# Minibinder mutations against a Pasteurellaceae CDI immunity protein

Target sequence: MYTQNSIPLYTAKGEDSRSPLNFFYGGTGGLDEPEFSIKSYFNIVYYEGDFLKAIYSVLVEKDGLCEEGADCYYPDMNSPFPEDHFEGVRFEIGGLCDPRYQIHVSEEICFMYFKKACERFLELHPEKEYAEFIYDILNNWEPSNMK

Starting binder: RRRPRGRRRPPGQLSPFAQKLVDALRERMGDDAADAFLARVAEELKDNPDPNSVATLDLYEALIRVEAAQQ

The target is a CDI immunity protein domain-containing protein from Pasteurellaceae, or possibly one domain of it. Its site combines a largely hydrophobic surface (P20, L21, L31, F36, I44, Y47, L96, Y101) with an acidic region (E48, E67, E68, D71, E83, D84, E92). The 71-residue binder rests helices 1 and 3 on the former and extends an arginine-rich N-terminal loop toward the latter.

All structures and outcomes here are computed rather than measured, and real binding may differ. Each mutant is compared with the parent sequence, the best design up to that point.

## P16A + Y60Q

Swapped into the starting binder, P16A + Y60Q boosts predicted binding. In helix 1, P16 only grazes target Y47 and E48, whereas A16 forms a backbone hydrogen bond to E48, probably using the amide hydrogen that proline lacks. In helix 3, Y60 lies against target L21, F36 and S40 and hydrogen-bonds to N43. The smaller Q60 keeps the L21 contact and hydrogen-bonds to S40. Binder R7 loses its salt bridge to target E67. Either mutation could explain the gain, and both enter the parent sequence.

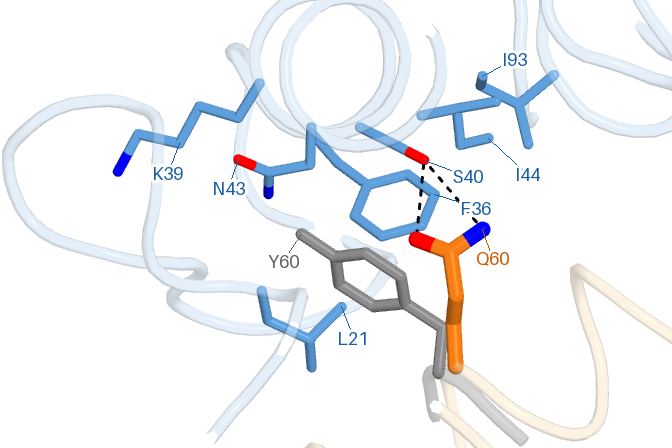
Y60Q near target L21, F36, S40 and N43, with the old side chain gray, the new one orange and target residues blue. The close-ups each come from a single predicted structure, whose polar contacts are dashed; the text follows the consensus of the predictions, so the two can differ.

## L57E + I64V

The prediction for L57E + I64V is a large loss in affinity. In the parent's helix 3, L57 sits against target F36 and Y101, and I64 against target L21 and G30. The mutant cannot be placed reliably on the target. Burying a carboxylate among aromatic rings is a likely cost, though the shorter valine may contribute. Neither is kept.

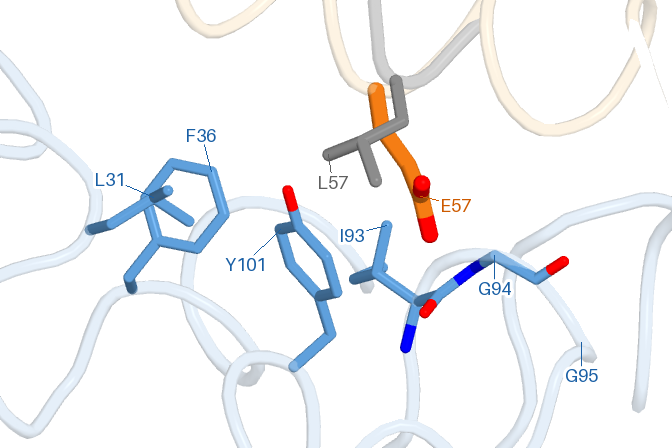
L57E beside target F36, I93 and Y101.

## R3K + V54I + I64A

The binder receives R3K + V54I + I64A, and computed binding declines steeply. Loop residue R3 normally pairs with target D71 and E92 and hydrogen-bonds to Y73, while V54 in helix 3 meets target L96. No dependable complex emerges, so the cause is unresolved, although alanine would remove most of the nonpolar bulk of binder I64. The parent stands.

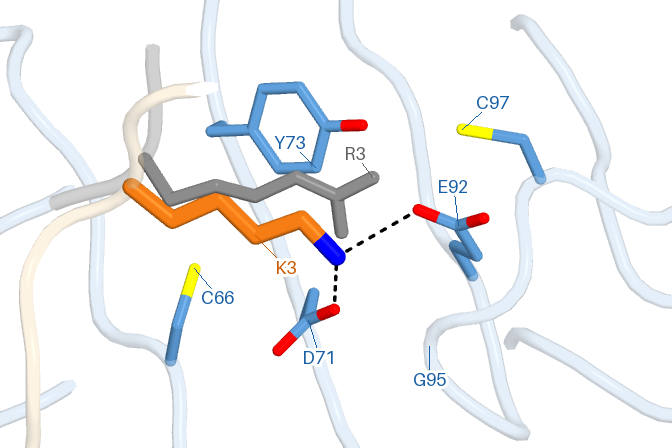
R3K near target D71, Y73 and E92.

## P4F + R5M + V54Y

With P4F + R5M + V54Y installed, the design is expected to be an inferior binder. Loop residue P4 lies on target D63, G64, C66 and Y73, while F4 meets L65 and bonds to the C66 backbone. M5, like R5, only brushes the target, and Y54 still contacts target L96. Binder R3 loses its salt bridges and packing, perhaps outweighing new contacts from R1 to target F81 and R2 to target D71. The mutant is dropped.

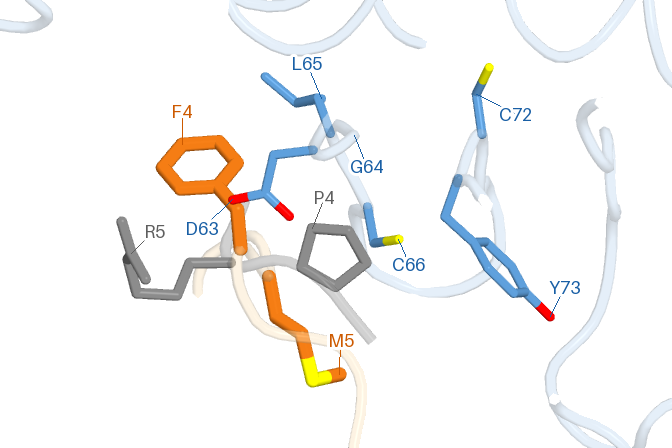
P4F + R5M beside target D63, G64, L65, C66 and Y73.

## F17Q + Q60E

Once F17Q + Q60E is introduced, the modelled interaction weakens sharply, leaving no convincing binding mode. In the parent's helix 1, F17 nestles among target P20, N43, I44, Y47 and E48. Glutamine probably replaces that ring poorly, while Q60E puts a charge where a neutral amide bonds to target S40. Neither is retained.

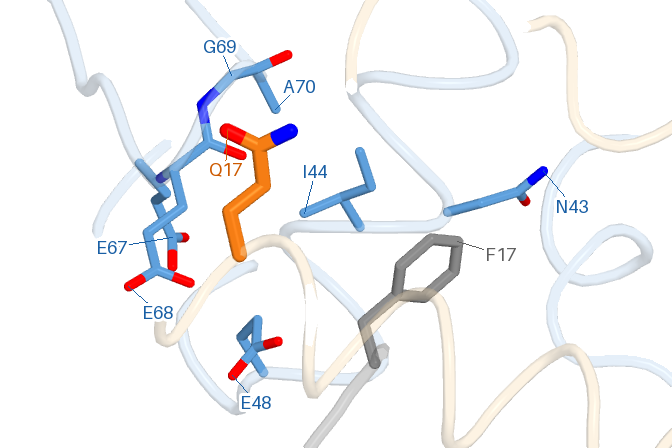
F17Q, overlaid on the parent's pose, near target N43, I44 and E48.

## D50H + E67V

With D50H + E67V in place, the binder is predicted to bind much worse. Its loop residue D50 only skims target G95 and L96, and its helix 3 residue E67 hydrogen-bonds to target S19. Valine's side chain cannot make that bond, but the mutant's placement is uncertain and these modest contacts hardly explain so large a drop. The parent is unchanged.

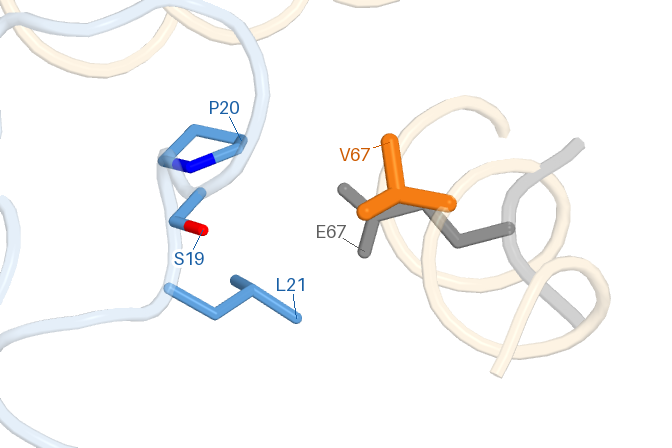
Binder E67V near target S19, P20 and L21.

## L63R + E67S

Added to the parent sequence, L63R + E67S severely impairs predicted binding. L63 in helix 3 covers target P20 and L21, a nonpolar patch that probably suits arginine poorly. Serine may also be too short to reach target S19. The mutant finds no reliable fit and is discarded.

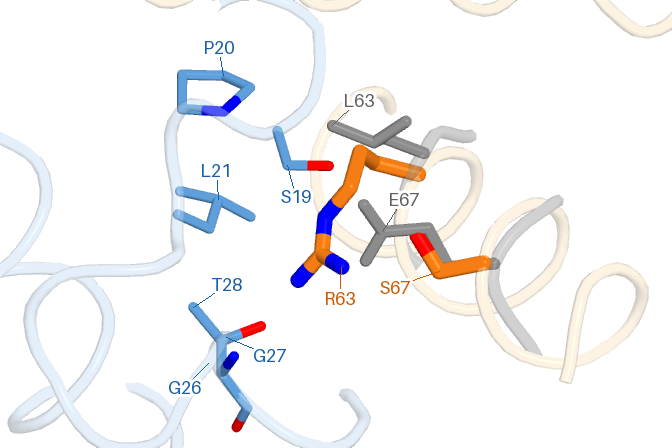
L63R + E67S around target S19, P20, L21 and T28.

## P4H + V54S

For P4H + V54S, a large loss in affinity is expected. Histidine replaces the rigid proline lying against target C66 and Y73, and serine offers a hydroxyl where valine meets target L96. Either could loosen the packing, but the mutant complex is too uncertain to tell. The parent remains.

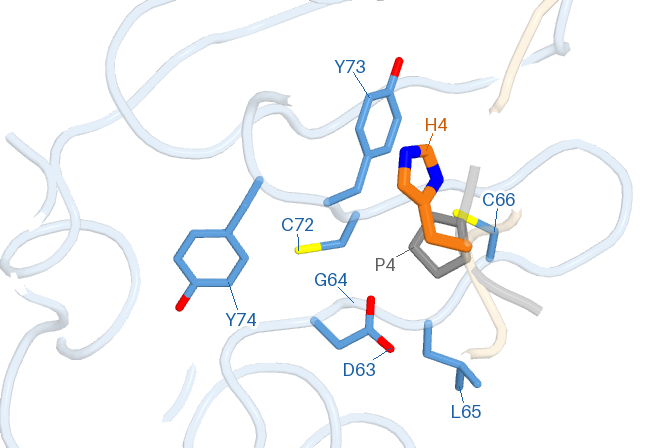
P4H near target D63, G64, C66 and Y73.

## K20F + E61R

The binder takes K20F + E61R, and the computed outcome is a decline. K20 in helix 1 lies along target P20 and Y47, and E61 in helix 3 touches target L31. The mutant docks differently, with F20 against target T28, F36, S40, I44 and I93 and no steady partner for R61. The new ring may favor a competing arrangement on this hydrophobic surface. Neither mutation is kept.

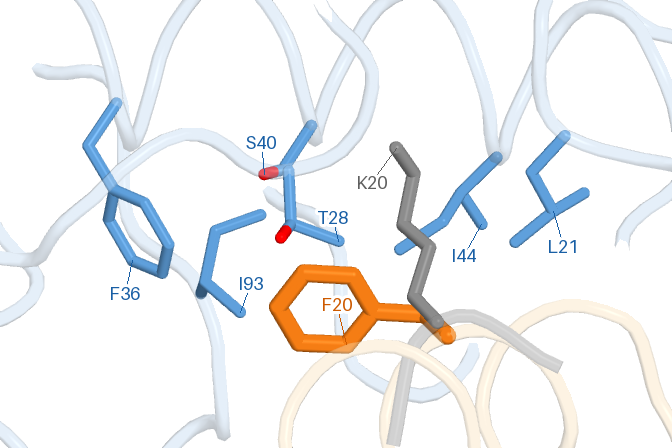
K20F among target T28, F36, I44 and I93, with the parent overlaid on the new pose.

## R2S + R28Y

Carrying R2S + R28Y, the design is predicted to be a far poorer binder, with no well-defined complex. Loop residue R2 contacts target E83 and D84, forming a salt bridge with E83, while R28 in helix 1 scarcely reaches target S19. Removing positive charge plausibly reduces attraction to this acidic target. The parent stands.

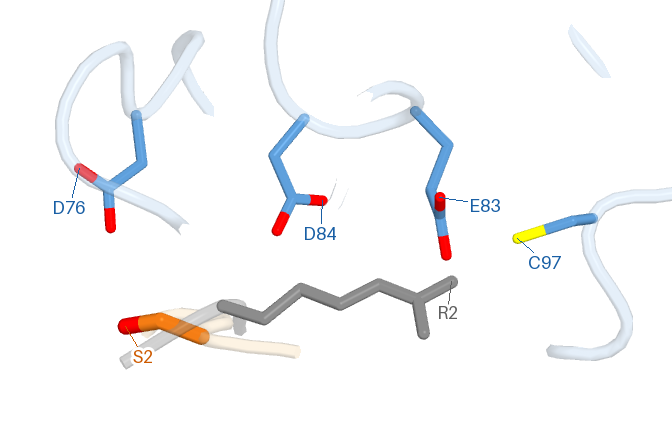
R2S near target D76, E83 and D84.

## G6N + F17T + L63M

After G6N + F17T + L63M, the modelled interaction is far weaker and its geometry unresolved. Loop residue G6 shares a backbone hydrogen bond with target C66, which may depend on glycine's flexibility. Threonine probably cannot fill the space of F17, and methionine changes the shape presented to target P20 and L21. None is carried forward.

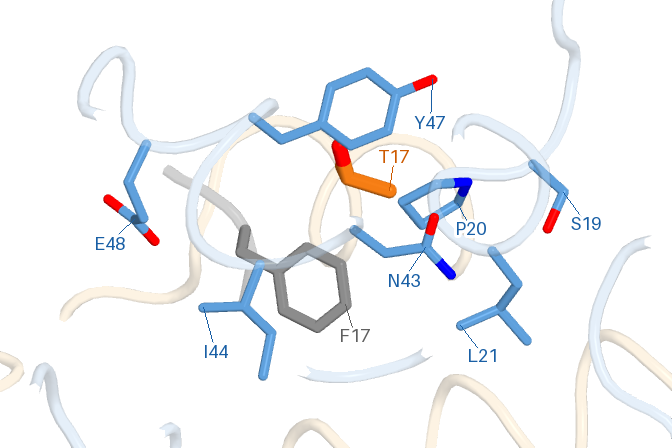
F17T, overlaid on the parent's pose, among target P20, I44, Y47 and E48.

## R9P + F17S

With R9P + F17S in place, predicted binding is much worse, and no trustworthy pose appears. Proline removes the charge with which loop residue R9 pairs with target E48, along with the long side chain beside target E68. Serine again replaces F17 with a polar group. The pattern suggests that the ring matters, although no mutant changes it alone. The parent is retained.

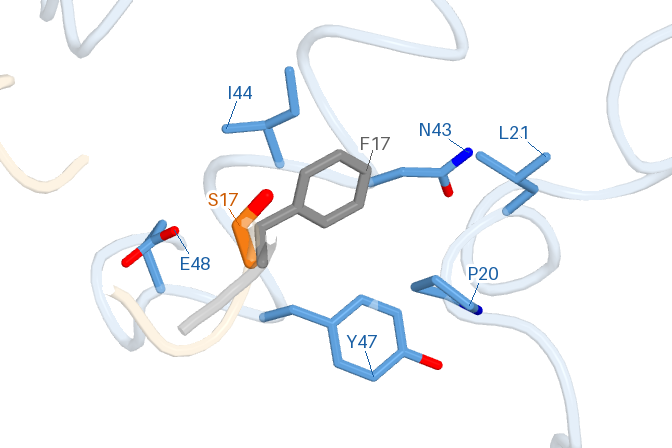
F17S, overlaid on the parent's pose, near target P20, I44 and Y47.

## R5V + A16Y + L57F

Placed in the parent sequence, R5V + A16Y + L57F greatly impairs computed binding. R5 has only glancing contact with target L65 and C66. The other mutations add rings beside target E48 (A16Y) and target F36 and Y101 (L57F). Crowding is possible, but there is no reliable complex to confirm it. The mutant is set aside.

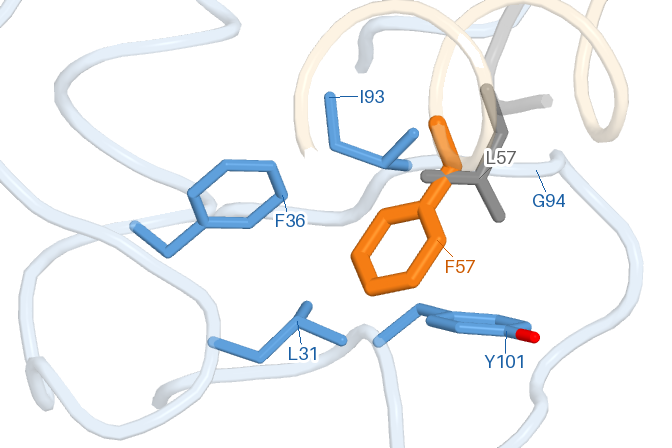
L57F beside target L31, F36 and Y101.

## R1K + R3P + R7P

The prediction for R1K + R3P + R7P is a gain in affinity. Loop positions 1 and 7 touch the target only lightly, before and after. P3 gives up arginine's bonds to target D71, Y73 and E92 and rests on F81. Binder R5 settles onto target C66 as P4 loses packing there, and binder R2 reaches target C97, close to the like-charged R90. The prolines may stiffen the loop in a useful shape. This mutant becomes the parent sequence.

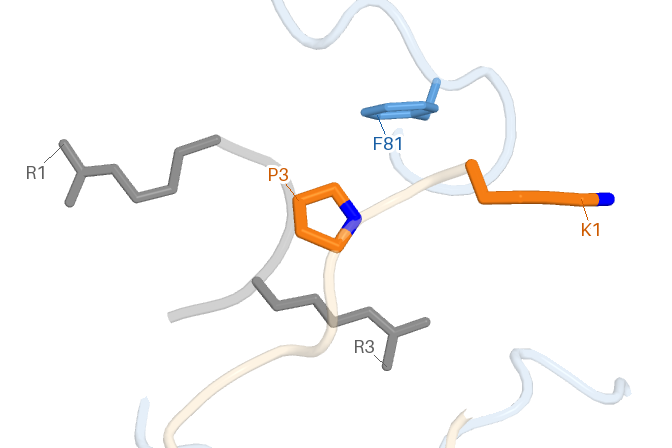
R3P and R1K near target F81, with the previous parent overlaid on the new pose.

## D32A + A34V

The binder receives D32A + A34V, and predicted binding improves. Neither helix 2 position holds a target contact before or after, and binder R2 loses its contact with target C97, so the interface does not explain the gain. A more stable helix or less negative charge might. Both mutations join the parent sequence.

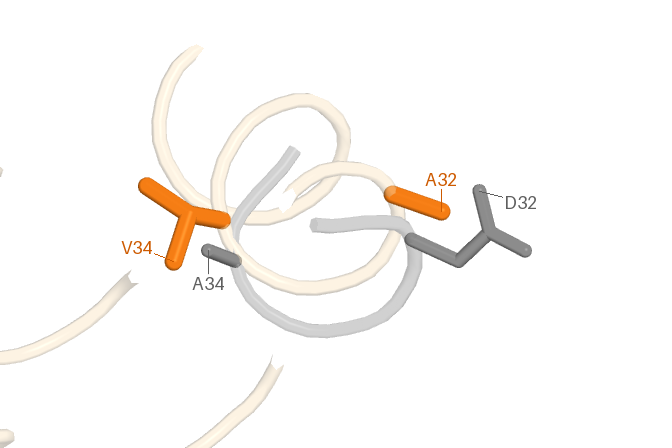
D32A + A34V, with no target residue close enough to draw.

## Q13E + A62K

With Q13E + A62K installed, the design is expected to bind less well. Position 13 in the loop and position 62 in helix 3 have no steady target partner in either design. The N-terminal loop shifts, however: binder R2 and P3 leave target F81 for Y73 and G64, K1 meets target D76, and R5 comes off target D71. Added negative charge might disturb this basic loop. Neither mutation is kept.

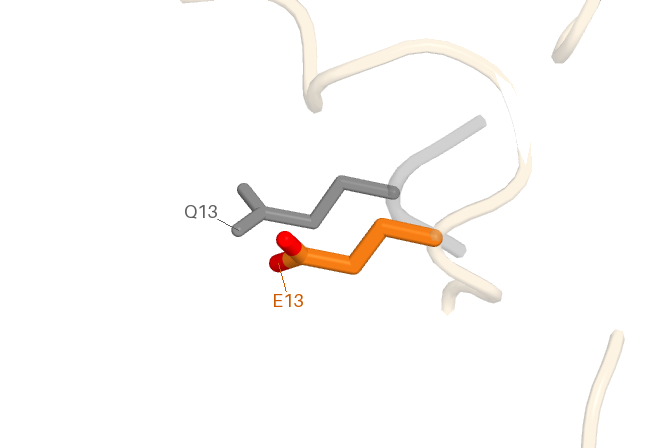
Q13E, with no target residue near enough to show.

## L21Y + E61I

Once L21Y + E61I is introduced, the computed interaction weakens greatly and the binder has no clear placement. Binder L21 in helix 1 fits against target P20 and L21, where tyrosine may be too bulky. E61I puts a branched, nonpolar side chain at the position facing target L31. Their effects cannot be separated, and the parent stays.

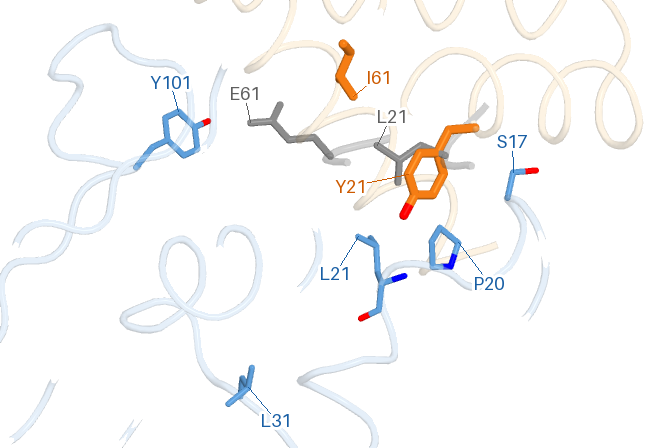
Binder L21Y + E61I near target P20, L21 and L31.

## D58A + A62K

With D58A + A62K in place, predicted binding is about the same. Neither helix 3 position engages the target before or after, though binder E27 gains a contact with target R18. This hints that A62K is tolerated, unless D58A offsets it. The parent is retained.

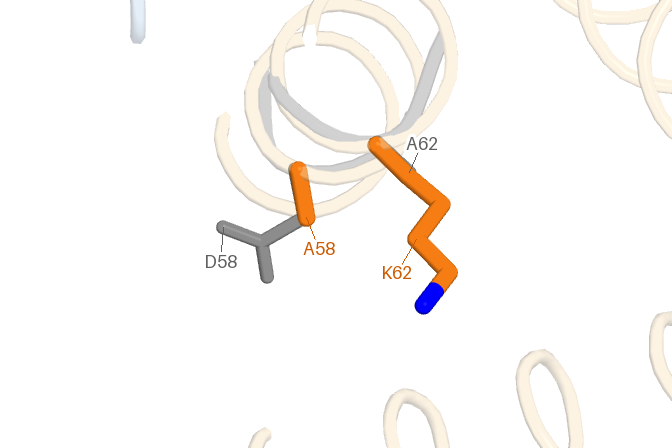
D58A + A62K, with no target residue within drawing range.

## R9H + S53L

Swapped into the parent sequence, R9H + S53L impairs predicted binding. R9 forms salt bridges with target E48 and E68, whereas H9 holds E68 only through hydrogen bonds and packing. In helix 3, L53 keeps serine's contact with target G94 and adds E68, but loses the hydrogen bond to the G69 backbone. Binder V54 also leaves target L96. The added packing apparently fails to repay these losses, and the mutant is dropped.

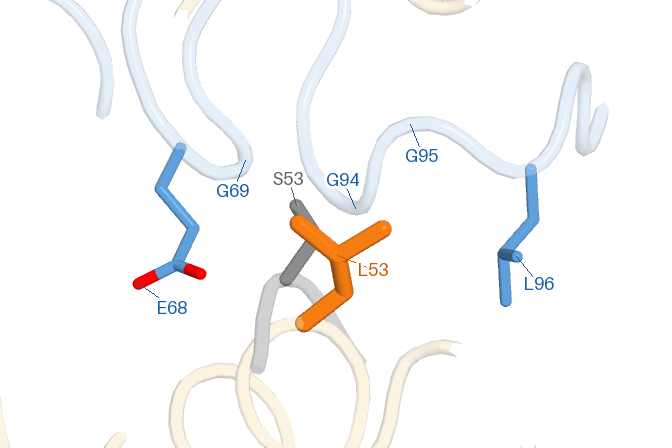
S53L beside target E68, G69, G94 and L96.

## R1K + R3P + R7P + P16A + D32A + A34V + Y60Q

These accumulated mutations give the best design, which is predicted to bind far better than the starting binder, with a confidently modelled interface.

Final sequence: KRPPRGPRRPPGQLSAFAQKLVDALRERMGDAAVDAFLARVAEELKDNPDPNSVATLDLQEALIRVEAAQQ

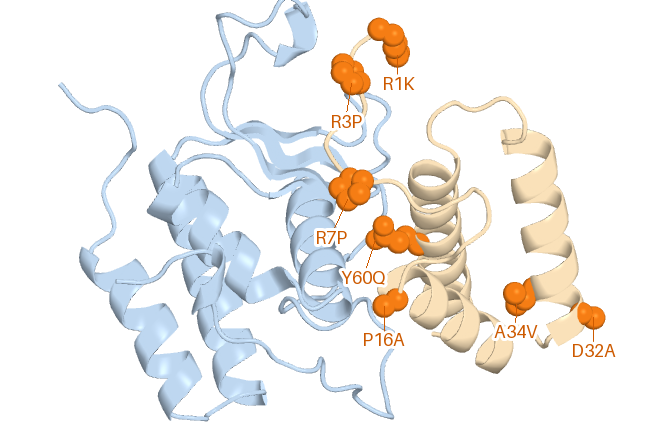
The final complex, with the target pale blue, the binder pale orange and side chains that differ from the start as orange spheres.

## What the target wants from a binder

Because every mutant combines mutations, preferences at single positions are inferred. The predictions favor a closely fitted hydrophobic face: aromatic F17 against target P20, I44 and Y47, binder L21 and L63 over target P20 and L21, and aliphatic V54, L57 and I64 along helix 3. Around it they favor small A16 with its backbone bond to target E48, small polar S53 at target G69, and neutral Q60 at target S40.

For the acidic region, they favor a basic loop, with R2 pairing with target D84 and E92, R5 with D84, and R9 with E48 and E68. Not every arginine is needed, since prolines are accommodated at binder positions 3 and 7.

The predictions disfavor mutants that put polar or charged groups on the hydrophobic face, add rings at binder positions 16, 20, 21, 54 or 57, or remove R2 or R9.